Student: The target is a bacterial AsnC family transcriptional regulator: MYKDLQLKIIERLRHDGRASLREIAQELDTSATTVSKHVERLEEQGILRGFKPILDYSKLGFPITIVTQIKAKGNLIPKIVETLKQDDCLTHVYEITGEFDILAIGKFRDQESMNREIKRLLGHPAIEETNTSVVLSIVKEDAEIRLQ

The starting minibinder is: ERRVVPFSPFGPDDARSFDFLRELAKKQRALGGTLSLNINQRADSATVTLRFRRGDRVVEESETKSRAEAEGDPVRFEVREDPDGDLTISVRR

Backbone model:
């Protein structure tokens, strides 16, 4: 079921993305070459997509978080998706099922920039409606799921 | 204690409104309550809903304004907190 060594490498990197391949190899009782080969394979398979710092956006001057659902006209979702892919205010964009077609999560410096972005979206001819929940408390973000 | 909280869904908002709601939500979560703010918008109208829930108690107020109305006269909620932490919410003209 699992590639046991690959899973252990993933778990170690999730705990500390700055861990060297040598540190990982020592902890897993294997060679740095073996770890390097597994990491390369994980990257080639697209399982390991890269490394990024985990940031507190509120302390960086982006204290406003929203969750917005977007309802599109007819078959125009691909056009909206192209627009949203280029939107640097949005950290997550999902095409969803149900009453709304798209769910997005955005981070903003202030209410004016948030309102300007929502107004811009509503100006898009393919968008019928937005339903925005203002996030009043971030309970959990950037969390890991259990792999075993 | 009561507080008037304005929202302008089509224009600039008062940043202190969000700060107040965020702090109130944090306090309410510690007391087992949930506060939520939802803004549903279409091209020419918006509905702003403020909801509080604690246990079986649900308090919800909504106000719908056209774009023209909202630009000159924001949605205003009056929020009162009783000593037990329960909230009373009303729309203020």
């Amino acid at each position: 079921m699992y590639k046991d060594l690959q899973l252990k490498i993933i778990e170690r990197l999730r705990h500390d993305g700055r861990a060297s391949l040598r540190e990982i190899a020592q902890e897993l009782d294997t060679s740095a070459t073996t770890v390097s080969k597994h990491v390369e394979r994980l990257e080639e398979q697209g399982i390991l997509r890269g490394f990024k710092p985990i940031l507190d956006y509120s302390k960086l001057g982006f204290p406003i978080t929203i969750v917005t659902q977007i309802k599109a006209k007819g078959n125009l979702i691909p056009k909206i998706v192209e627009t949203l892919k280029q939107d640097d205010c949005l950290t997550h964009v999902y095409e969803i099922t149900g009453e709304f077609d798209i769910l997005a999560i955005g981070k903003f410096r202030d209410q004016e920039s948030m309102n300007r972005e929502i107004k811009r979206l509503l100006g898009h001819p393919a968008i019928e409606e937005t339903n925005t929940s203002v996030v009043l408390s971030i309970v959990k973000e950037d969390a890991e799921i259990r792999l075993q | 204690e009561r507080r008037v909280v304005p929202f302008s869904p089509f224009g600039p908002d008062d940043a202190r409104s969000f700060d107040f709601l965020r702090e109130l939500a944090k306090k309410q979560r510690a007391l087992g309550g949930t506060l939520s703010l939802n803004i549903n918008q279409r091209a020419d109208s918006a509905t702003v809903t403020l909801r509080f829930r604690r246990g079986d108690r649900v308090v919800e107020e909504s106000e719908t304004k056209s774009r023209a109305e909202a630009e000159g006269d924001p949605v205003r909620f009056e929020v009162r907190e009783d000593p037990d932490g329960d909230l009373t919410i009303s729309v203020r003209r």

All structures and changes in binding here are predicted, not measured.

The first candidate is A15N+R67Q. Binder A15, in the first helix, grazes target Q111, and loop residue R67 sits near target K119. Is this a predicted gain, loss or neutral?

Tutor: A gain, and it becomes the working design. N15 hydrogen-bonds to the backbone of target R109 and Q111 and packs against D110, while Q67 removes a pairing of positive charges. Either could help.

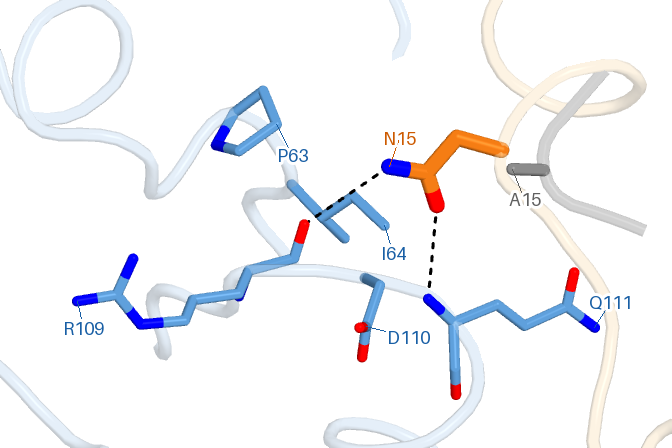
A15N beside target P63, I64, R109, D110 and Q111, with the old side chain gray, the new orange and the target blue. These views use one predicted model apiece and draw its polar contacts as dashes; the discussion ignores those that don't recur across predictions.

Student: Binder D14 brushes target Q111, and R29 brushes target S137. Does D14R+R29Q help or hurt the prediction?

Tutor: It hurts. Neither new residue keeps a steady contact. Despite gains elsewhere, binder G11 and N15 each lose a hydrogen bond, so the loop around position 14 may be disturbed.

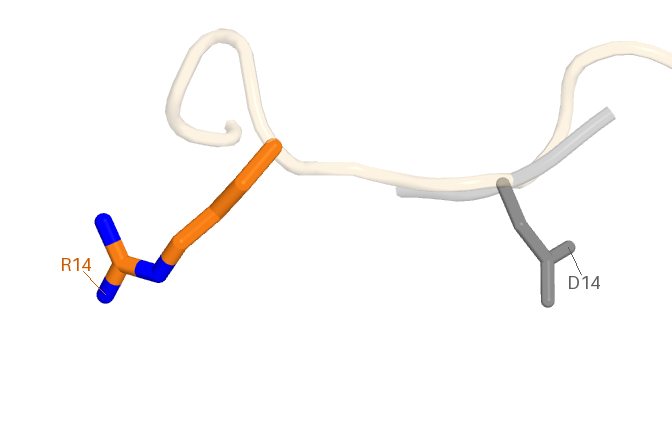
D14R, with the old binder laid onto the new pose and no target residue close enough to draw.

Student: L35, on the binder's second strand, packs against target L136, and Q67 skims target K119. Does L35F+Q67R improve predicted affinity?

Tutor: No, it drops. F35 hardly reaches L136, and binder L21 and R22 lose it too. R67 restores the like-charge pairing, so poorer packing and repulsion are both suspects.

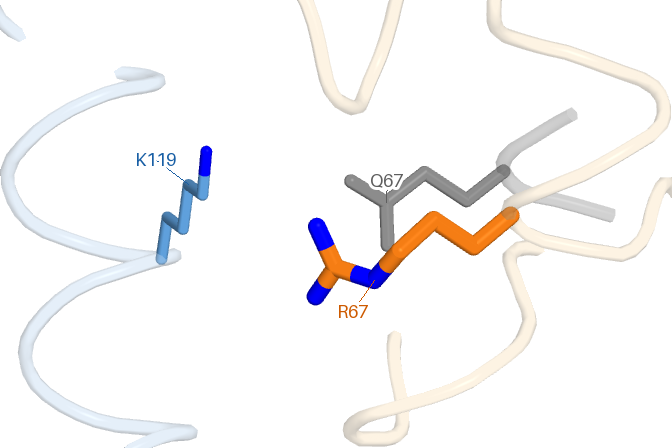
Q67R beside target K119.

Student: Binder F7, on the first strand, rests on target Q111, and helix residue R22 on target L136. Does F7E+R22L improve modelled recognition?

Tutor: No, it worsens greatly. E7 only grazes Q111, and L22 leaves L136, just brushing target V134. Giving up two packing contacts probably costs, and binder D13 now lies near the similarly negative target E112.

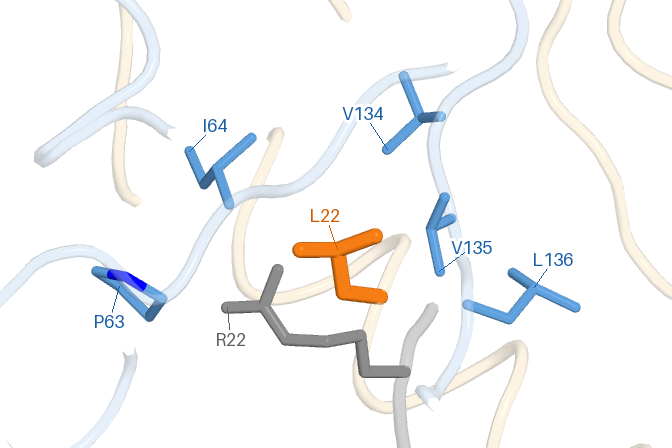
R22L with target P63, I64, V134, V135 and L136.

Student: Binder L35 leans on target L136, and loop residue A43 skims target L122. What is the predicted verdict on L35D+A43S?

Tutor: Strongly detrimental. S43 changes little, but D35 scarcely meets L136, and binder L21 loses that contact. A charged carboxylate probably suits this hydrophobic patch badly.

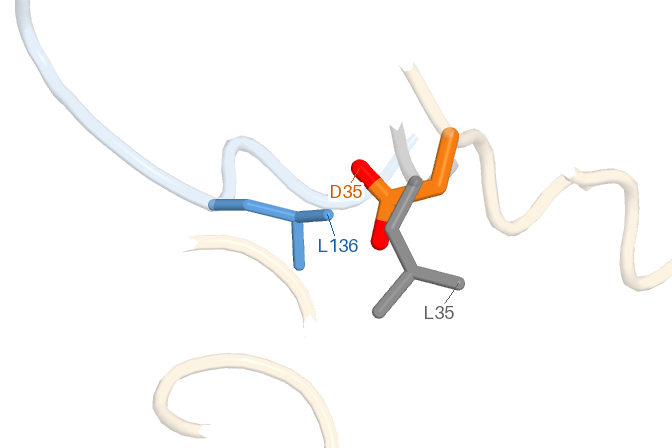
L35D beside target L136.

Student: Binder N15 holds target R109 through Q111. Q41, on the second strand, packs against target L122 and pairs backbones with T130. How would you label N15Y+Q41Y for predicted binding?

Tutor: A loss. Y41 keeps those contacts, adds packing on target I118 and T132, and hydrogen-bonds to N115. But Y15 has no steady contact, and binder N40 stops packing on target E129. Those losses may outweigh the additions.

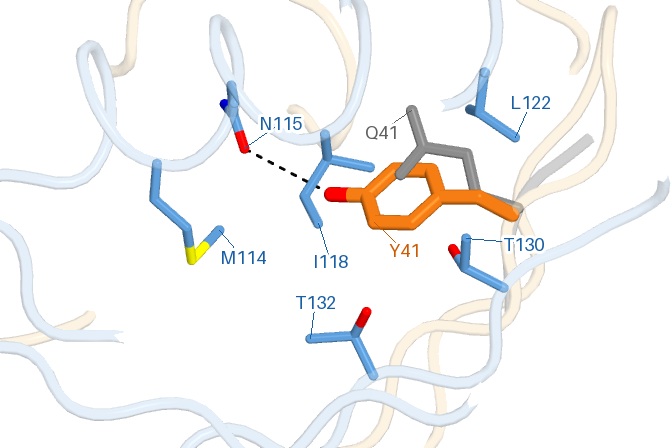
Q41Y with target M114, N115, I118, L122, T130 and T132.

Student: Binder F7 lies against target Q111, and the backbone of S8 hydrogen-bonds to target Q111 and N115. Is F7N+S8H expected to help or hurt?

Tutor: To hurt. N7 still packs on Q111, but H8 keeps only the N115 bond, and binder G11 loses its own. Binder D13 gains contacts, so the loop seems to settle differently and less favorably.

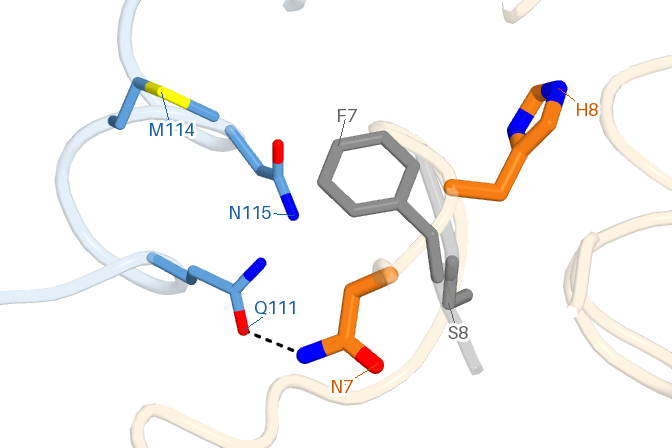
F7N+S8H with target Q111, M114 and N115.

Student: Binder L37 packs on target V134 and pairs with its backbone, while Q41 meets target L122 and T130. Does computed affinity rise with L37F+Q41Y?

Tutor: No, it falls. F37 keeps its contacts, and Y41 again reaches target N115 and I118. However, binder L21 loses target L136, and N40 again loses its packing on target E129. The bulky rings may displace their neighbors.

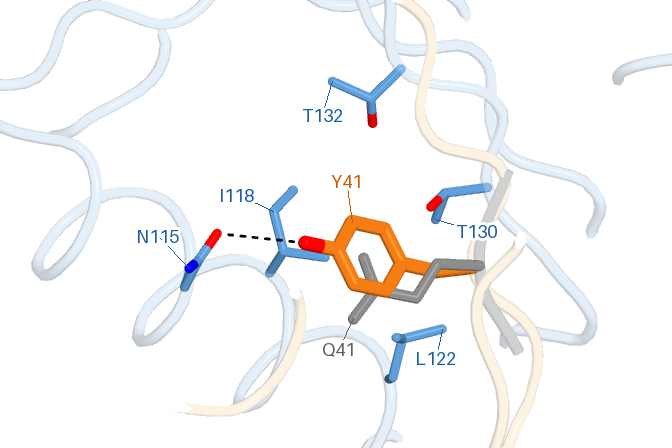
Q41Y with target N115, I118, L122, T130 and T132.

Student: Binder F7 covers target Q111, and L35 meets target L136. Does F7S+L35V give better predicted recognition?

Tutor: No, worse. Both smaller side chains only skim their partners, and binder L37 loses its packing and backbone pairing with target V134. That end of the strand appears to loosen.

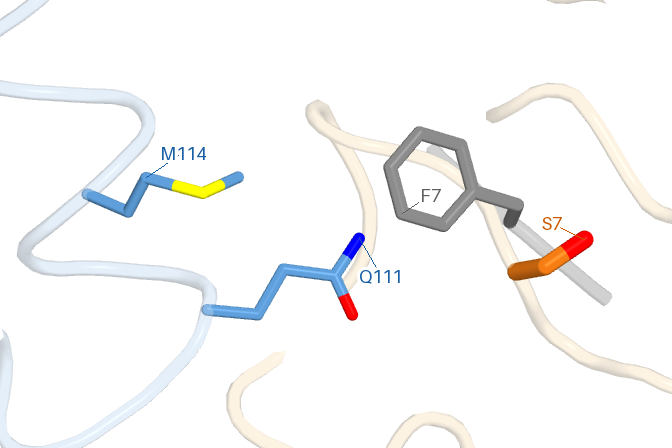
F7S with target Q111 and M114.

Student: Binder D13 packs on target Q111, and helix residue F18 on target I64, Q111, M114 and V134. What is the modelled verdict on D13S+F18I?

Tutor: Beneficial, so both replacements join the working design. S13 adds a hydrogen bond to Q111 and removes a negative charge near target D110 and E112. I18 keeps all but M114. Either the serine or a better fit of isoleucine could be responsible.

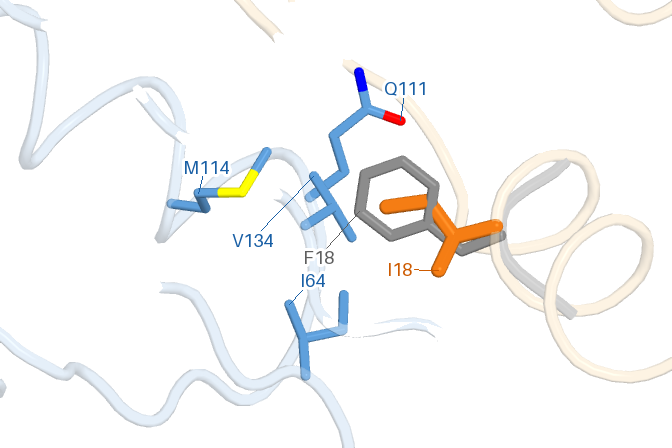
F18I with target I64, Q111, M114 and V134.

Student: Binder R22 now hydrogen-bonds to the backbone of target P63, and both it and A25 pack on target L136. Is R22K+A25N a computed gain, loss or neutral?

Tutor: A gain, and this is the new working design. K22 and N25 keep those contacts; lysine, like arginine, offers a long stem and a donor at its tip. Binder I18 loses target I64 and L35 eases off L136, so the contacts don't explain the improvement.

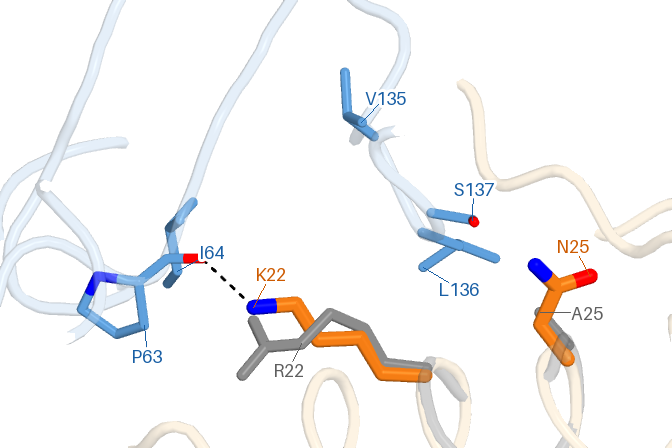
R22K+A25N with target P63, I64, V135, L136 and S137.

Student: Binder Q41 meets target L122 and T130, and R42 forms a salt bridge with target E129. Does Q41V+R42Y help or hurt predicted binding?

Tutor: It hurts. V41 preserves its contacts, and Y42 packs on target E128 and E129 but cannot supply the salt bridge, a likely cost. Binder S8 also loses its bond to target Q111.

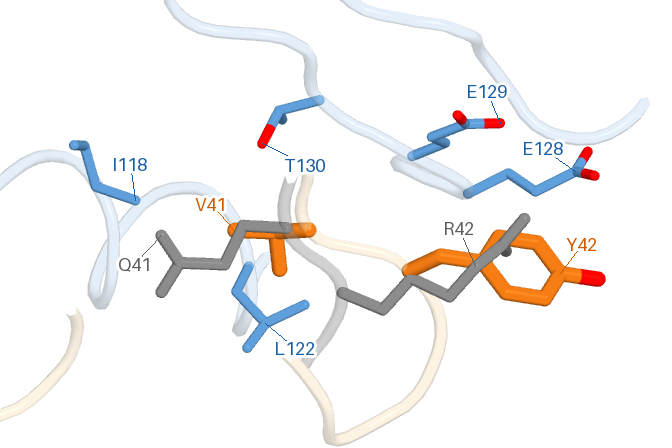
Q41V+R42Y with target I118, L122, E128, E129 and T130.

Student: Binder S36 grazes target L136, and loop residue G72 has no steady contact. Does S36A+G72R raise expected affinity?

Tutor: No, it holds about steady, and the working design stays. A36 still only grazes L136 and R72 finds no partner, so both positions look peripheral.

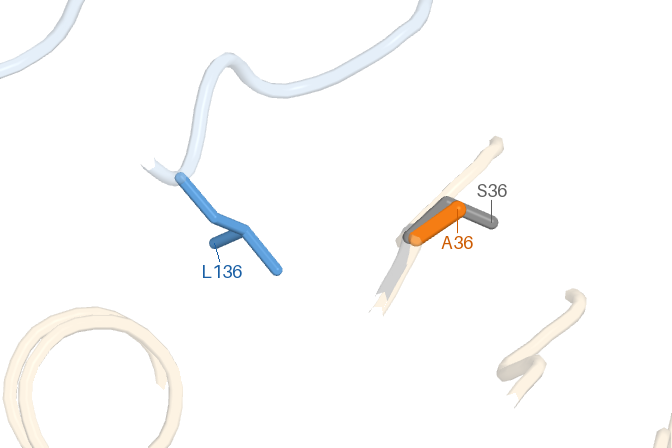
S36A beside target L136.

Student: Binder N15 bonds to the backbone of target R109 and Q111, and I18 packs on target Q111 and V134. Does N15G+I18L improve predicted recognition?

Tutor: No, it worsens. Glycine has no side chain to make those bonds and tends to destabilize helices. L18 trades both its partners for target I64. Either could account for the decline.

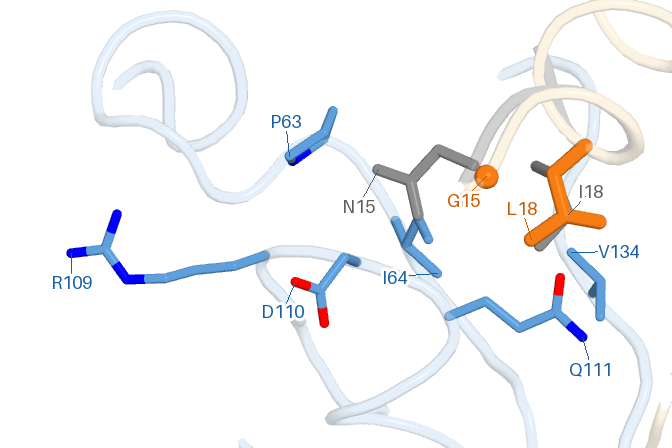
N15G+I18L with target P63, I64, R109, D110, Q111 and V134.

Student: Binder F7 sits against target Q111, and S36 skims target L136. Your computed verdict on F7I+S36A?

Tutor: About neutral, so it isn't kept. I7 and A36 make only glancing contact, while binder I18 regains target I64. Since the candidates with polar residues at 7 all fared worse, hydrophobic character may matter more than the ring, though each had a second replacement.

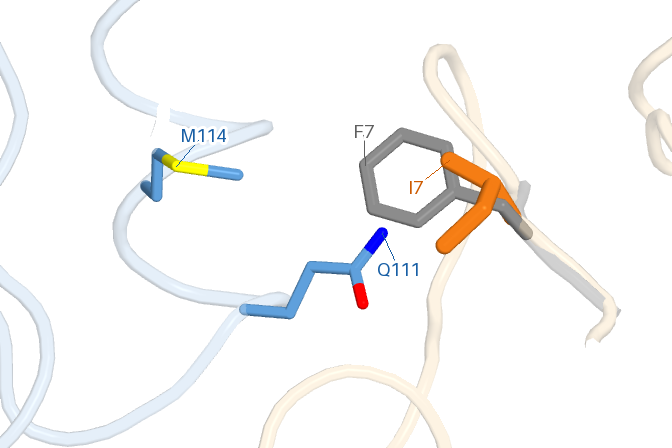
F7I with target Q111 and M114.

Student: Binder N25 packs on target L136, and R42 pairs its charge with target E129. Which predicted label fits N25H+R42Q?

Tutor: Loss. H25 and Q42 keep the packing, but the salt bridge disappears. Together with the Y42 candidate, this suggests that positive charge is useful here.

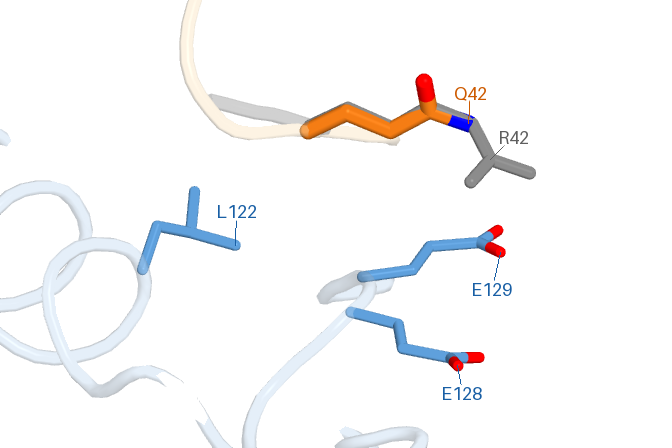
R42Q with target L122, E128 and E129.

Student: Binder I18 rests on target Q111 and V134, and L35 now only brushes target L136. Does I18Y+L35V help or hurt in the model?

Tutor: It hurts badly. Y18 packs on target I64 and V134 and hydrogen-bonds to the backbone of V135, and V35 packs on L136. Yet binder positions 7, 8 and 18 all lose hold of target Q111. The larger ring may push that region away.

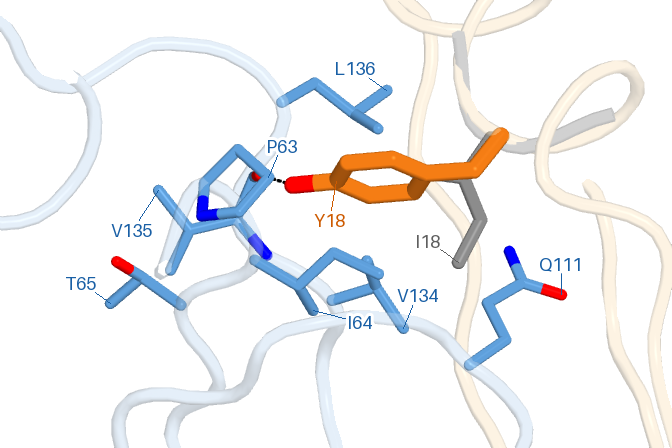
I18Y with target P63, I64, T65, Q111, V134, V135 and L136.

Student: Which design comes out best?

Tutor: The one carrying D13S+A15N+F18I+R22K+A25N+R67Q, predicted to bind far better than the start, with a confidently modelled interface: ERRVVPFSPFGPSDNRSIDFLKELNKKQRALGGTLSLNINQRADSATVTLRFRRGDRVVEESETKSQAEAEGDPVRFEVREDPDGDLTISVRR

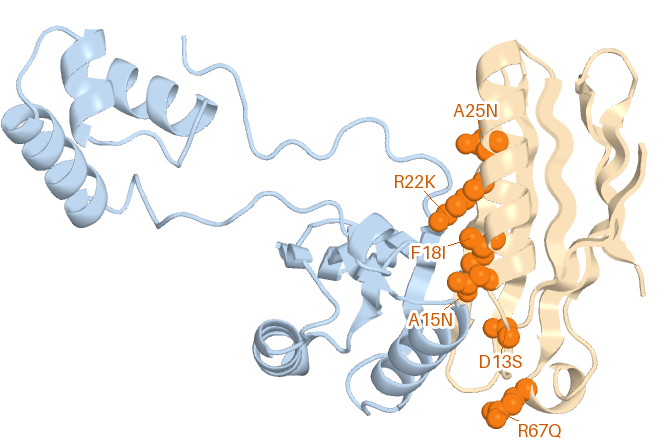
The final complex, target pale blue and binder pale orange, with side chains that differ from the start as orange spheres.

Student: What does this target want from a binder?

Tutor: The predictions favor a strand laid along the target's own. Binder L37, I39 and Q41 pair backbones with target V134, T132 and T130, while N38 hydrogen-bonds to target N131 and S133. Binder N40 and a positive R42 engage target E129.

Around target Q111, they favor a hydrophobic residue at binder position 7, serines at 8 and 13, asparagine at 15 to bond with the target backbone, and isoleucine at 18, which also covers target V134. Target L136 is held by binder L21, K22 and N25, with the lysine also reaching the backbone of target P63.

Because replacements came in pairs, individual preferences remain inferences. The predictions argue against replacing binder L35, especially with a charged residue, against tyrosine at 18 or 41, and against losing the hydrogen bonds at 15, the long donor at 22 or the charge at 42. They also favor keeping positive charge at binder position 67 away from target K119.